A phenylalanine on a β-strand, met by two side chains of the antibody, is the landmark of this site on a bacterial HicB-like antitoxin domain. The site extends from that sheet to a helix rich in acidic residues. The binder is an antibody Fv, and all structures and binding outcomes here are computed predictions, not measurements.

Target: MTKSYTYRTIIEPDGKFFHGYVPALSGCHTFGKTIAETKRHLKDAIEVYIESLIQEKKIIPSDASFESFETVSFPYPHKVYA

Starting Fv: VH: QVQLQQPGTDLVKPGASVKLSCKASGYGVDRFFMHWVKQRPGQGLEWIGNISLRYGGVNQNEKFKNKATLTVDKSSSTAYMHLSSLTSEDSAVYYCAIPNGDHNYWGQGTTLTVSS VL: DIVMTQSQKFMSTSVGDRVSVTCKASQNVRNFLAWYQQKPGQSPKALIYSASTRHSGVPDRFTGSGSGTDFTLTISDVQSEDLTEYFCEQTGHLPFTFGGGTKLEIK

Folding the sequences together gives this model.
């Protein structure tokens, strides 16, 4: 029997790299040169994080959050460069 | 249980190159990044970079981009750091480490001496 | 690069005391902050990760606190084996950077 755990991940630009982290798993994060690479690294990071919690018989956090994106617009003075 | 094995010392001449090794062992160890850290007396600890043991992807401190090259032999989970154009400033202890939360492992360090 | 400052290079204390080692980041590193202990001639040993989570096997007298830019490692009931050097490390931004270290000495 396989038990699956699903978590939201956030990947942000950080200079020429990307920083990926898992909001529901404090301290679970990684880096990569592309979004795709960072996503792969995050999967590995989640696996070792959960494995550690299982070995220590700790509660495994769940992630039941919903996300949405909202756009708002304001009048804004801006400069137009050539 | 993860173990990191490094050679203890290396003595090299200025201008030469050296390839430092770090063999990682343990179940599932390839899911980790191997990190390299330089320690000189009075200069503290410097992060050189890391490499994915599974994928070979490198994140490297720009300070070391022309000094250090990180590679991995994925089949043996052995990480390598090639240091070029050695000077006395490169004399240090070089650690490999897996500092991944509660999976925090350090090699014994390789003491590199660059002496004419 | 994010500069990690441990303003006290040396701190004097006595066995049984409570001592606090501080670490300040030049930019927000959230909770991506670790504390290490290093004894002479040895590799660093992890004490705290995620600013406040104690590594397995680390005594309860070691406590990490803070977030953002200001962090503290507190050692309660200091033992003789604790009179050594402590480093913070931020892992929230590349390149990772270490504090300069704080050495605890007998008063």

Binder residues are marked HC (heavy chain) or LC (light chain), and unmarked residues are the target's. Numbering is sequential along each chain. At the start, LC Leu94 and LC Phe96 meet that phenylalanine, Phe31, while the HC loops cover the helix. Each design is compared with the parent, the best design so far.

With HC F32L, the predicted interface is better than the parent's. Both side chains rest on Val48, so the local contact explains little. The smaller leucine may let nearby loops settle: HC Arg54 now packs against Asp44, HC Asp102 pairs with Lys58, and HC His103 hydrogen-bonds to Glu56. This design becomes the parent.

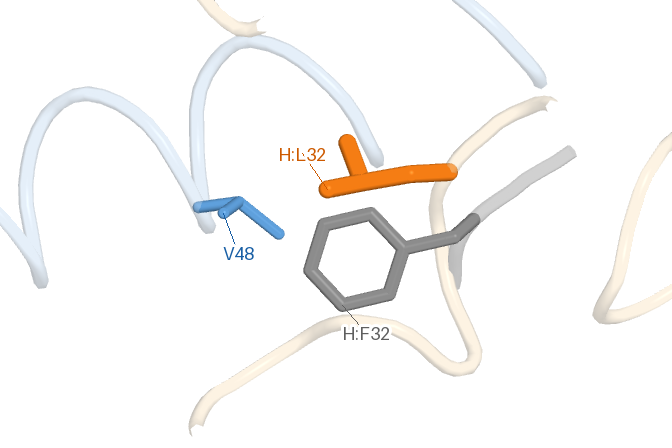
HC F32L beside Val48, with the old side chain gray, the new one orange and target residues blue. Here and below, any dashes link polar atoms that lie close in one sampled model; the discussion ignores those that don't recur across predictions.

HC N59L with LC F32H is predicted to destabilize the complex severely. HC Leu59 extends its packing from Phe17 to Phe31, Gly32 and Lys33. LC His32 keeps His19 and His29 but loses Tyr21, and hydrogen bonds from LC Arg30 to Tyr21 and the LC Gly92 backbone to His19 disappear. Either edit could be responsible, and both are dropped.

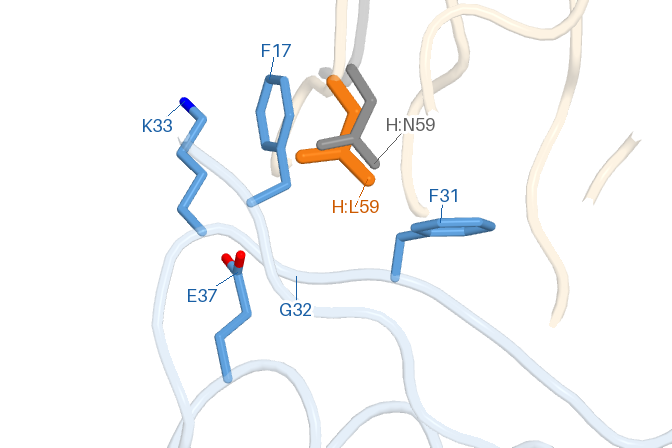
HC N59L with Phe17, Phe31, Gly32, Lys33 and Glu37.

HC Y27L leaves predicted binding on par with the parent. The tyrosine lies against Glu51, whereas leucine only grazes Gln55, so this packing seems to contribute little. The parent stays.

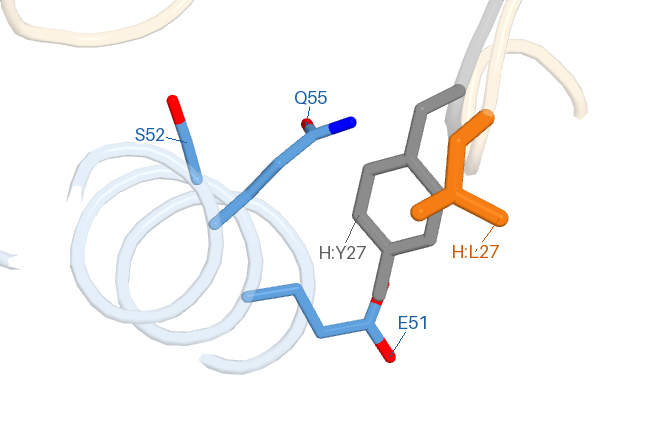
HC Y27L with Glu51, Ser52 and Gln55.

With LC S56Y and LC H93D, the modelled interaction is greatly weakened, and no reliable pose emerges. In the parent, LC Ser56 hydrogen-bonds to Lys58, and LC His93 packs and hydrogen-bonds with Asp14. An aspartate could repel Asp14, and a tyrosine could crowd Lys58, but these effects cannot be separated. Neither edit is kept.

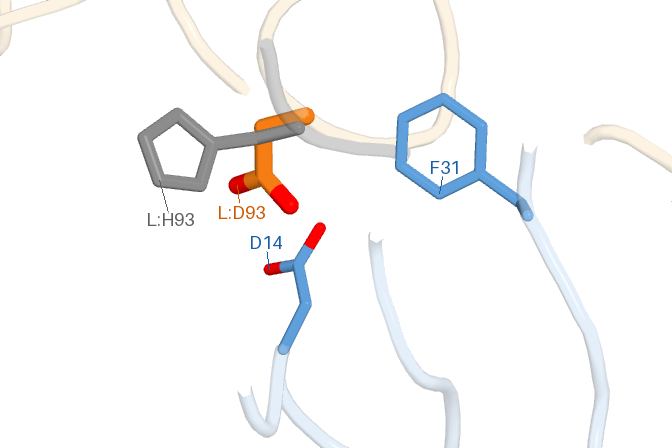
LC H93D with Asp14 and Phe31.

HC F33L with HC G57E shows improved predicted binding. Leucine keeps the phenylalanine's contact with His41. Where glycine made no steady contact, HC Glu57 forms a salt bridge with Arg40, hydrogen-bonds to His41 and packs against Glu37 despite their like charges. HC Asn59 gains a bond to the Phe31 backbone, while HC Arg54 and LC Arg30 lose some packing. The new polar contacts plausibly help, though neither edit is tested alone. Both carry forward.

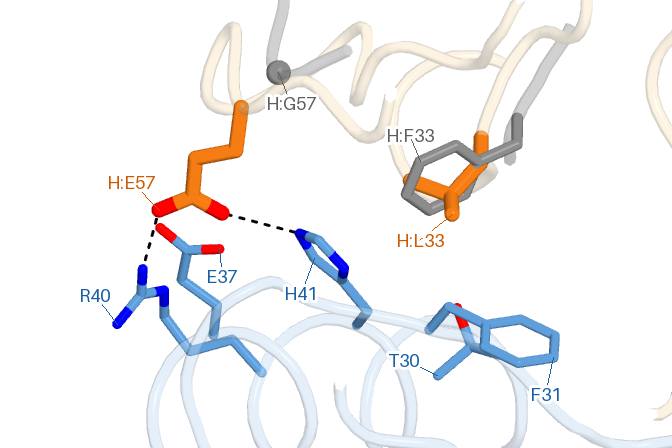
HC F33L and HC G57E with Thr30, Phe31, Glu37, Arg40 and His41.

Set against this parent, HC R31E with HC V58D is predicted to be an equivalent binder. HC Glu31 still packs on Asp44 and Val48, but trades a salt bridge with Glu47 for like charge near Asp44 and Glu47. HC Asp58 keeps the backbone bond to Lys33 and adds a salt bridge to it. Gain and loss may cancel, and the parent stands.

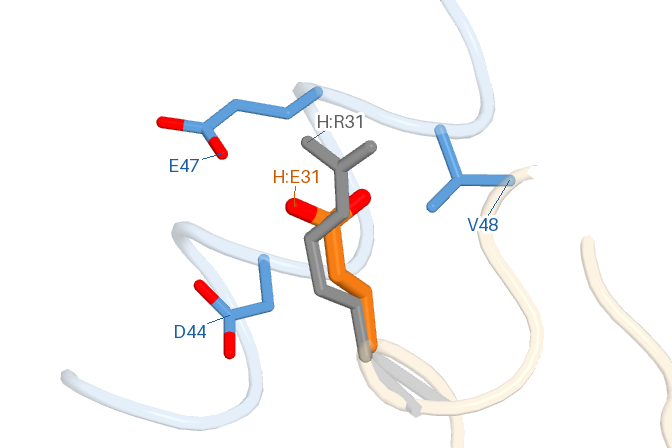
HC R31E with Asp44, Glu47 and Val48.

For the reversion HC L32F, the predicted interface is about equal to the parent's. Phenylalanine touches Val48 but not Ala45, and bonds to Glu56 and Lys58 are lost, while HC Asn59 gains contacts with Phe31 and Lys33. Leucine's earlier advantage seems to depend on its surroundings, but it is retained.

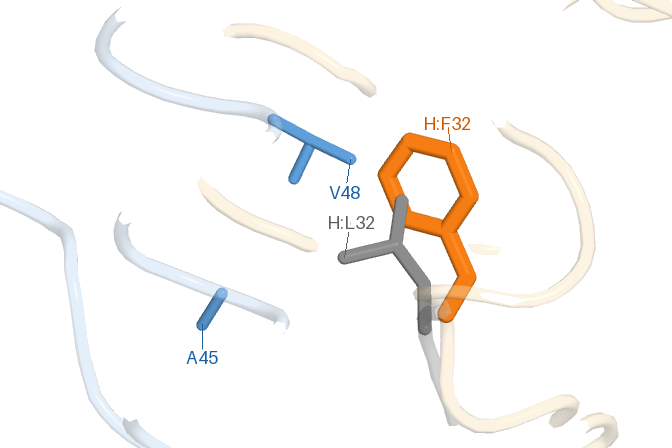
HC L32F with Ala45 and Val48.

HC V58T with LC G92S leaves the modelled complex about as stable as before. These positions bond to Lys33 and His19, respectively, through their backbones, which probably explains why new side chains matter little. Neither is adopted.

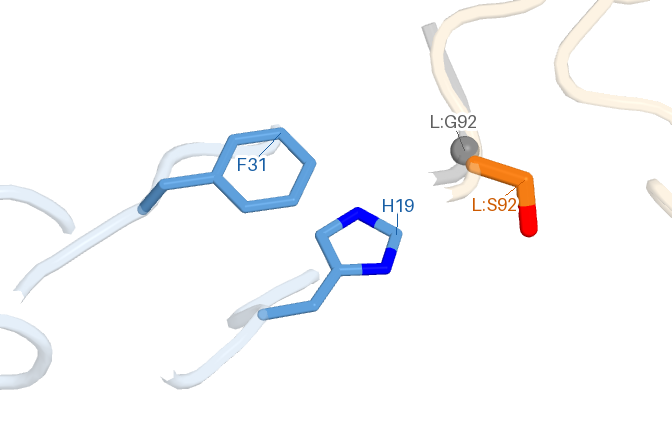
LC G92S with His19 and Phe31.

HC V58D with LC R30S is predicted to bind about as tightly as the parent. HC Asp58 again pairs with Lys33, while LC Ser30 gives up the arginine's salt bridge to Glu12 and hydrogen bond to Tyr21. One change may offset the other, and the parent is unchanged.

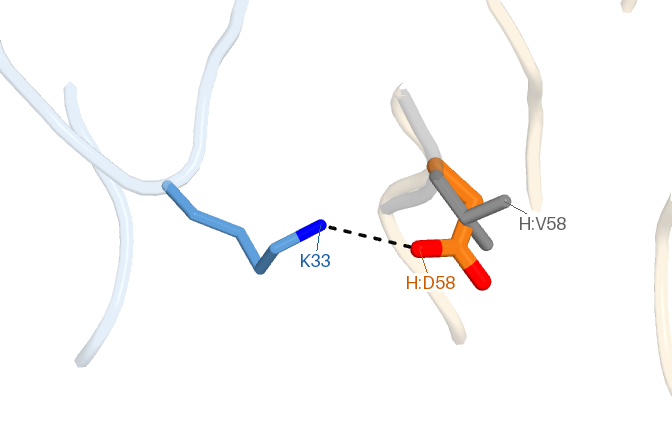
HC V58D beside Lys33.

With HC Y55F, the modelled interaction is preserved. Either ring lies against Arg40, so the hydroxyl appears dispensable. The parent keeps its tyrosine.

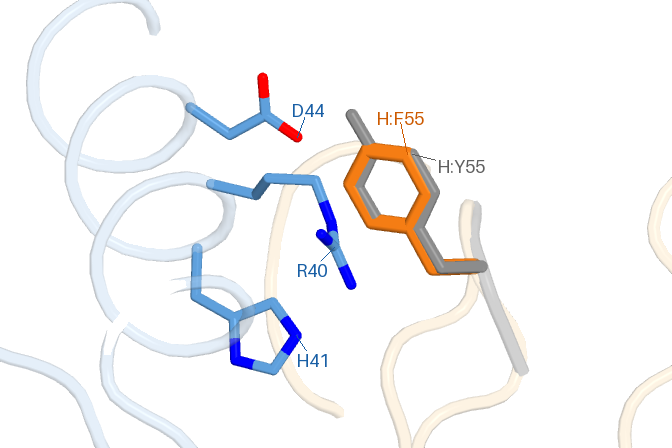
HC Y55F with Arg40, His41 and Asp44.

HC L33S, HC V58D and HC P99N together show improved predicted binding. HC Ser33 loses the contact with His41, HC position 99 makes no steady contact before or after, and HC Asp58 adds its salt bridge to Lys33. Elsewhere, HC Tyr27 and HC Arg31 gain bonds to Glu51, and HC Arg54 packs on Asp44 again. The loops may have shifted, but no single edit can be credited. This design becomes the parent.

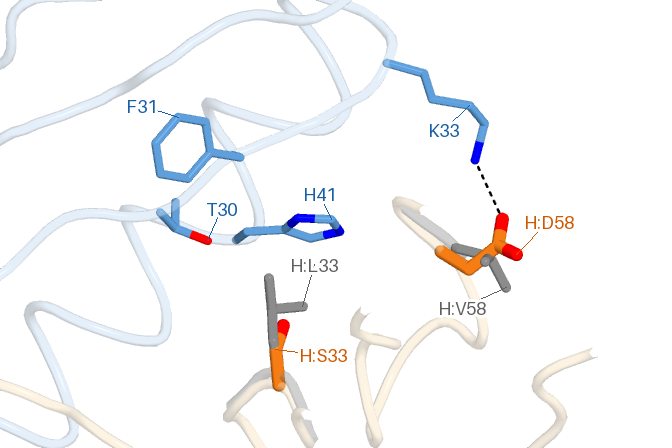
HC V58D and HC L33S with Thr30, Phe31, Lys33 and His41.

The design with HC Y27G, HC R31Y and HC N100E is predicted to be a weaker binder than the parent. HC Gly27 loses Glu51, and HC Tyr31 packs along the helix without arginine's salt bridges to Glu47 and Glu51. HC Glu100 bonds to the backbone of His29 instead of Ala45, and HC Tyr55 loses its bond to Asp44. The combined loss of polar contacts with the helix may be the cause. All three edits are dropped.

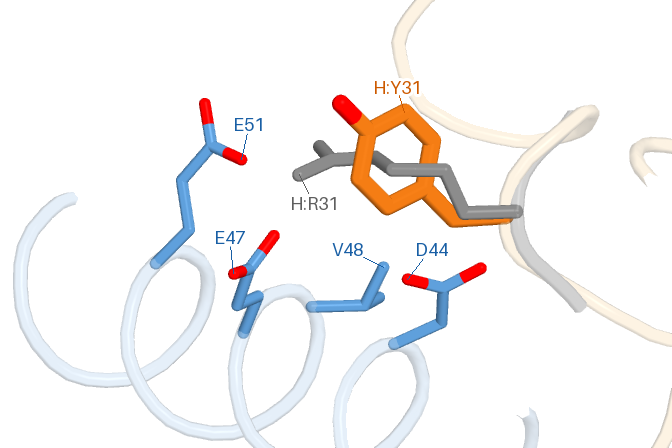
HC R31Y with Asp44, Glu47, Val48 and Glu51.

With HC Y55T, the predicted interface roughly matches the parent's. Tyrosine packs on Arg40 and His41 and bonds to Asp44, while threonine merely brushes His41. The contacts do not explain why this costs so little. The parent stays.

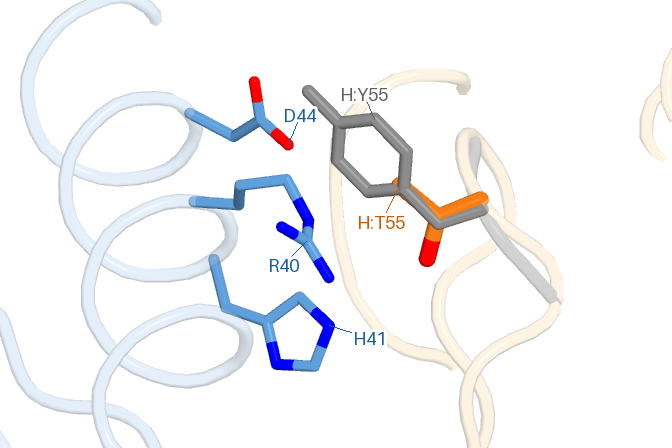
HC Y55T with Arg40, His41 and Asp44.

HC E57D leaves the predicted stability of the complex essentially unchanged. The shorter acid still pairs with Arg40 and bonds to His41, suggesting that the carboxylate matters more than its reach. Glutamate is retained.

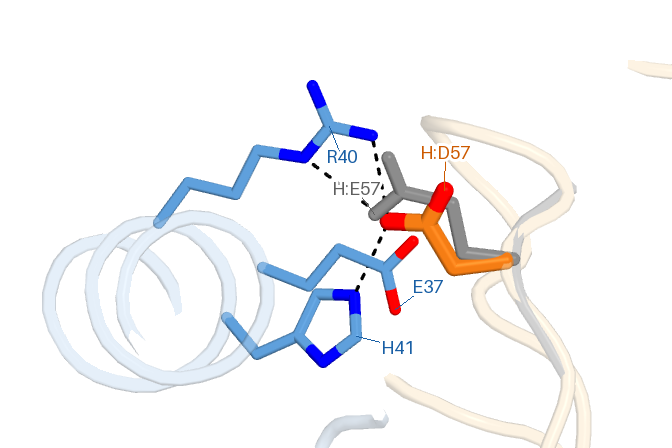
HC E57D with Glu37, Arg40 and His41.

HC H103L with LC G92F is on par with the parent in predicted binding. HC Leu103 gives up Ser52 and the hydrogen bond to Glu56, and only skims Val48. LC Phe92 keeps the backbone bond to His19 and adds packing there, which may compensate. Neither edit carries forward.

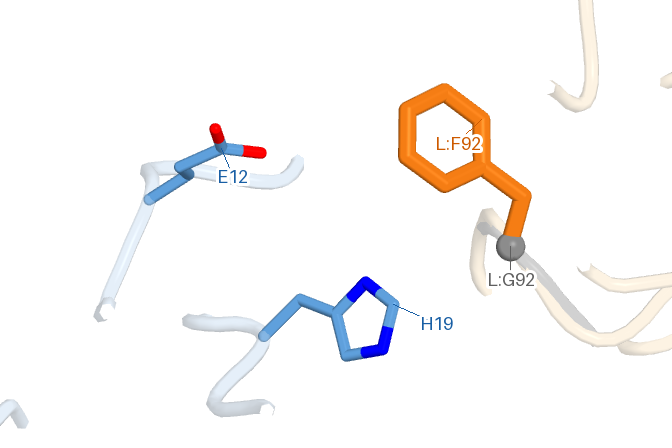
LC G92F with Glu12 and His19.

With HC R31Y and LC G92D, the modelled interaction is preserved. HC Tyr31 again replaces salt bridges with packing, while LC Asp92 adds a side-chain hydrogen bond to His19. Unless that bond masks a cost, the earlier three-edit loss probably involved HC Y27G or HC N100E. The parent stands.

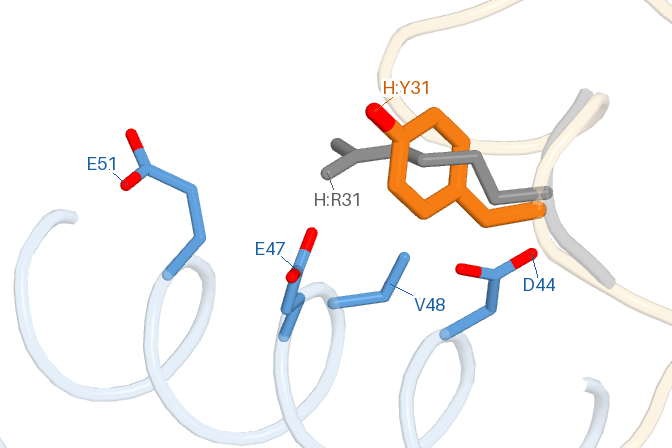
HC R31Y with Asp44, Glu47, Val48 and Glu51.

The best design carries HC F32L, F33S, G57E, V58D and P99N, with the LC unchanged. Its modelled interface is confident, and it is predicted to bind far better than the start.

Best Fv: VH: QVQLQQPGTDLVKPGASVKLSCKASGYGVDRLSMHWVKQRPGQGLEWIGNISLRYGEDNQNEKFKNKATLTVDKSSSTAYMHLSSLTSEDSAVYYCAINNGDHNYWGQGTTLTVSS VL: DIVMTQSQKFMSTSVGDRVSVTCKASQNVRNFLAWYQQKPGQSPKALIYSASTRHSGVPDRFTGSGSGTDFTLTISDVQSEDLTEYFCEQTGHLPFTFGGGTKLEIK

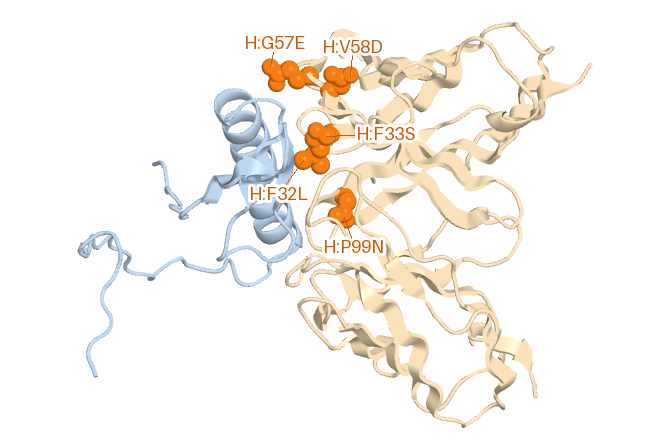
The final complex, with the target pale blue, the binder pale orange and side chains that differ from the start as orange spheres.

On the helix side, the predictions favor an acid at HC 57 facing Arg40 and His41, and a hydrophobic residue at HC 32 against Val48. They also favor a small serine at HC 33, an aspartate at HC 58 for Lys33 and an asparagine at HC 99, though only as a set. Arginine at HC 31 complements Glu47 and Glu51 but appears replaceable, as do the side chains at HC 55 and LC 92.

On the sheet, the favored design keeps LC Phe32 against His19, Tyr21 and His29, LC His93 at Asp14, and HC Asn59 at the Phe31 backbone. LC Leu94 and LC Phe96 supply hydrophobic cover for Phe31, though neither is varied. The changes to avoid, each tested only in combination, are HC N59L with LC F32H, LC S56Y with LC H93D, and HC Y27G with HC R31Y and HC N100E.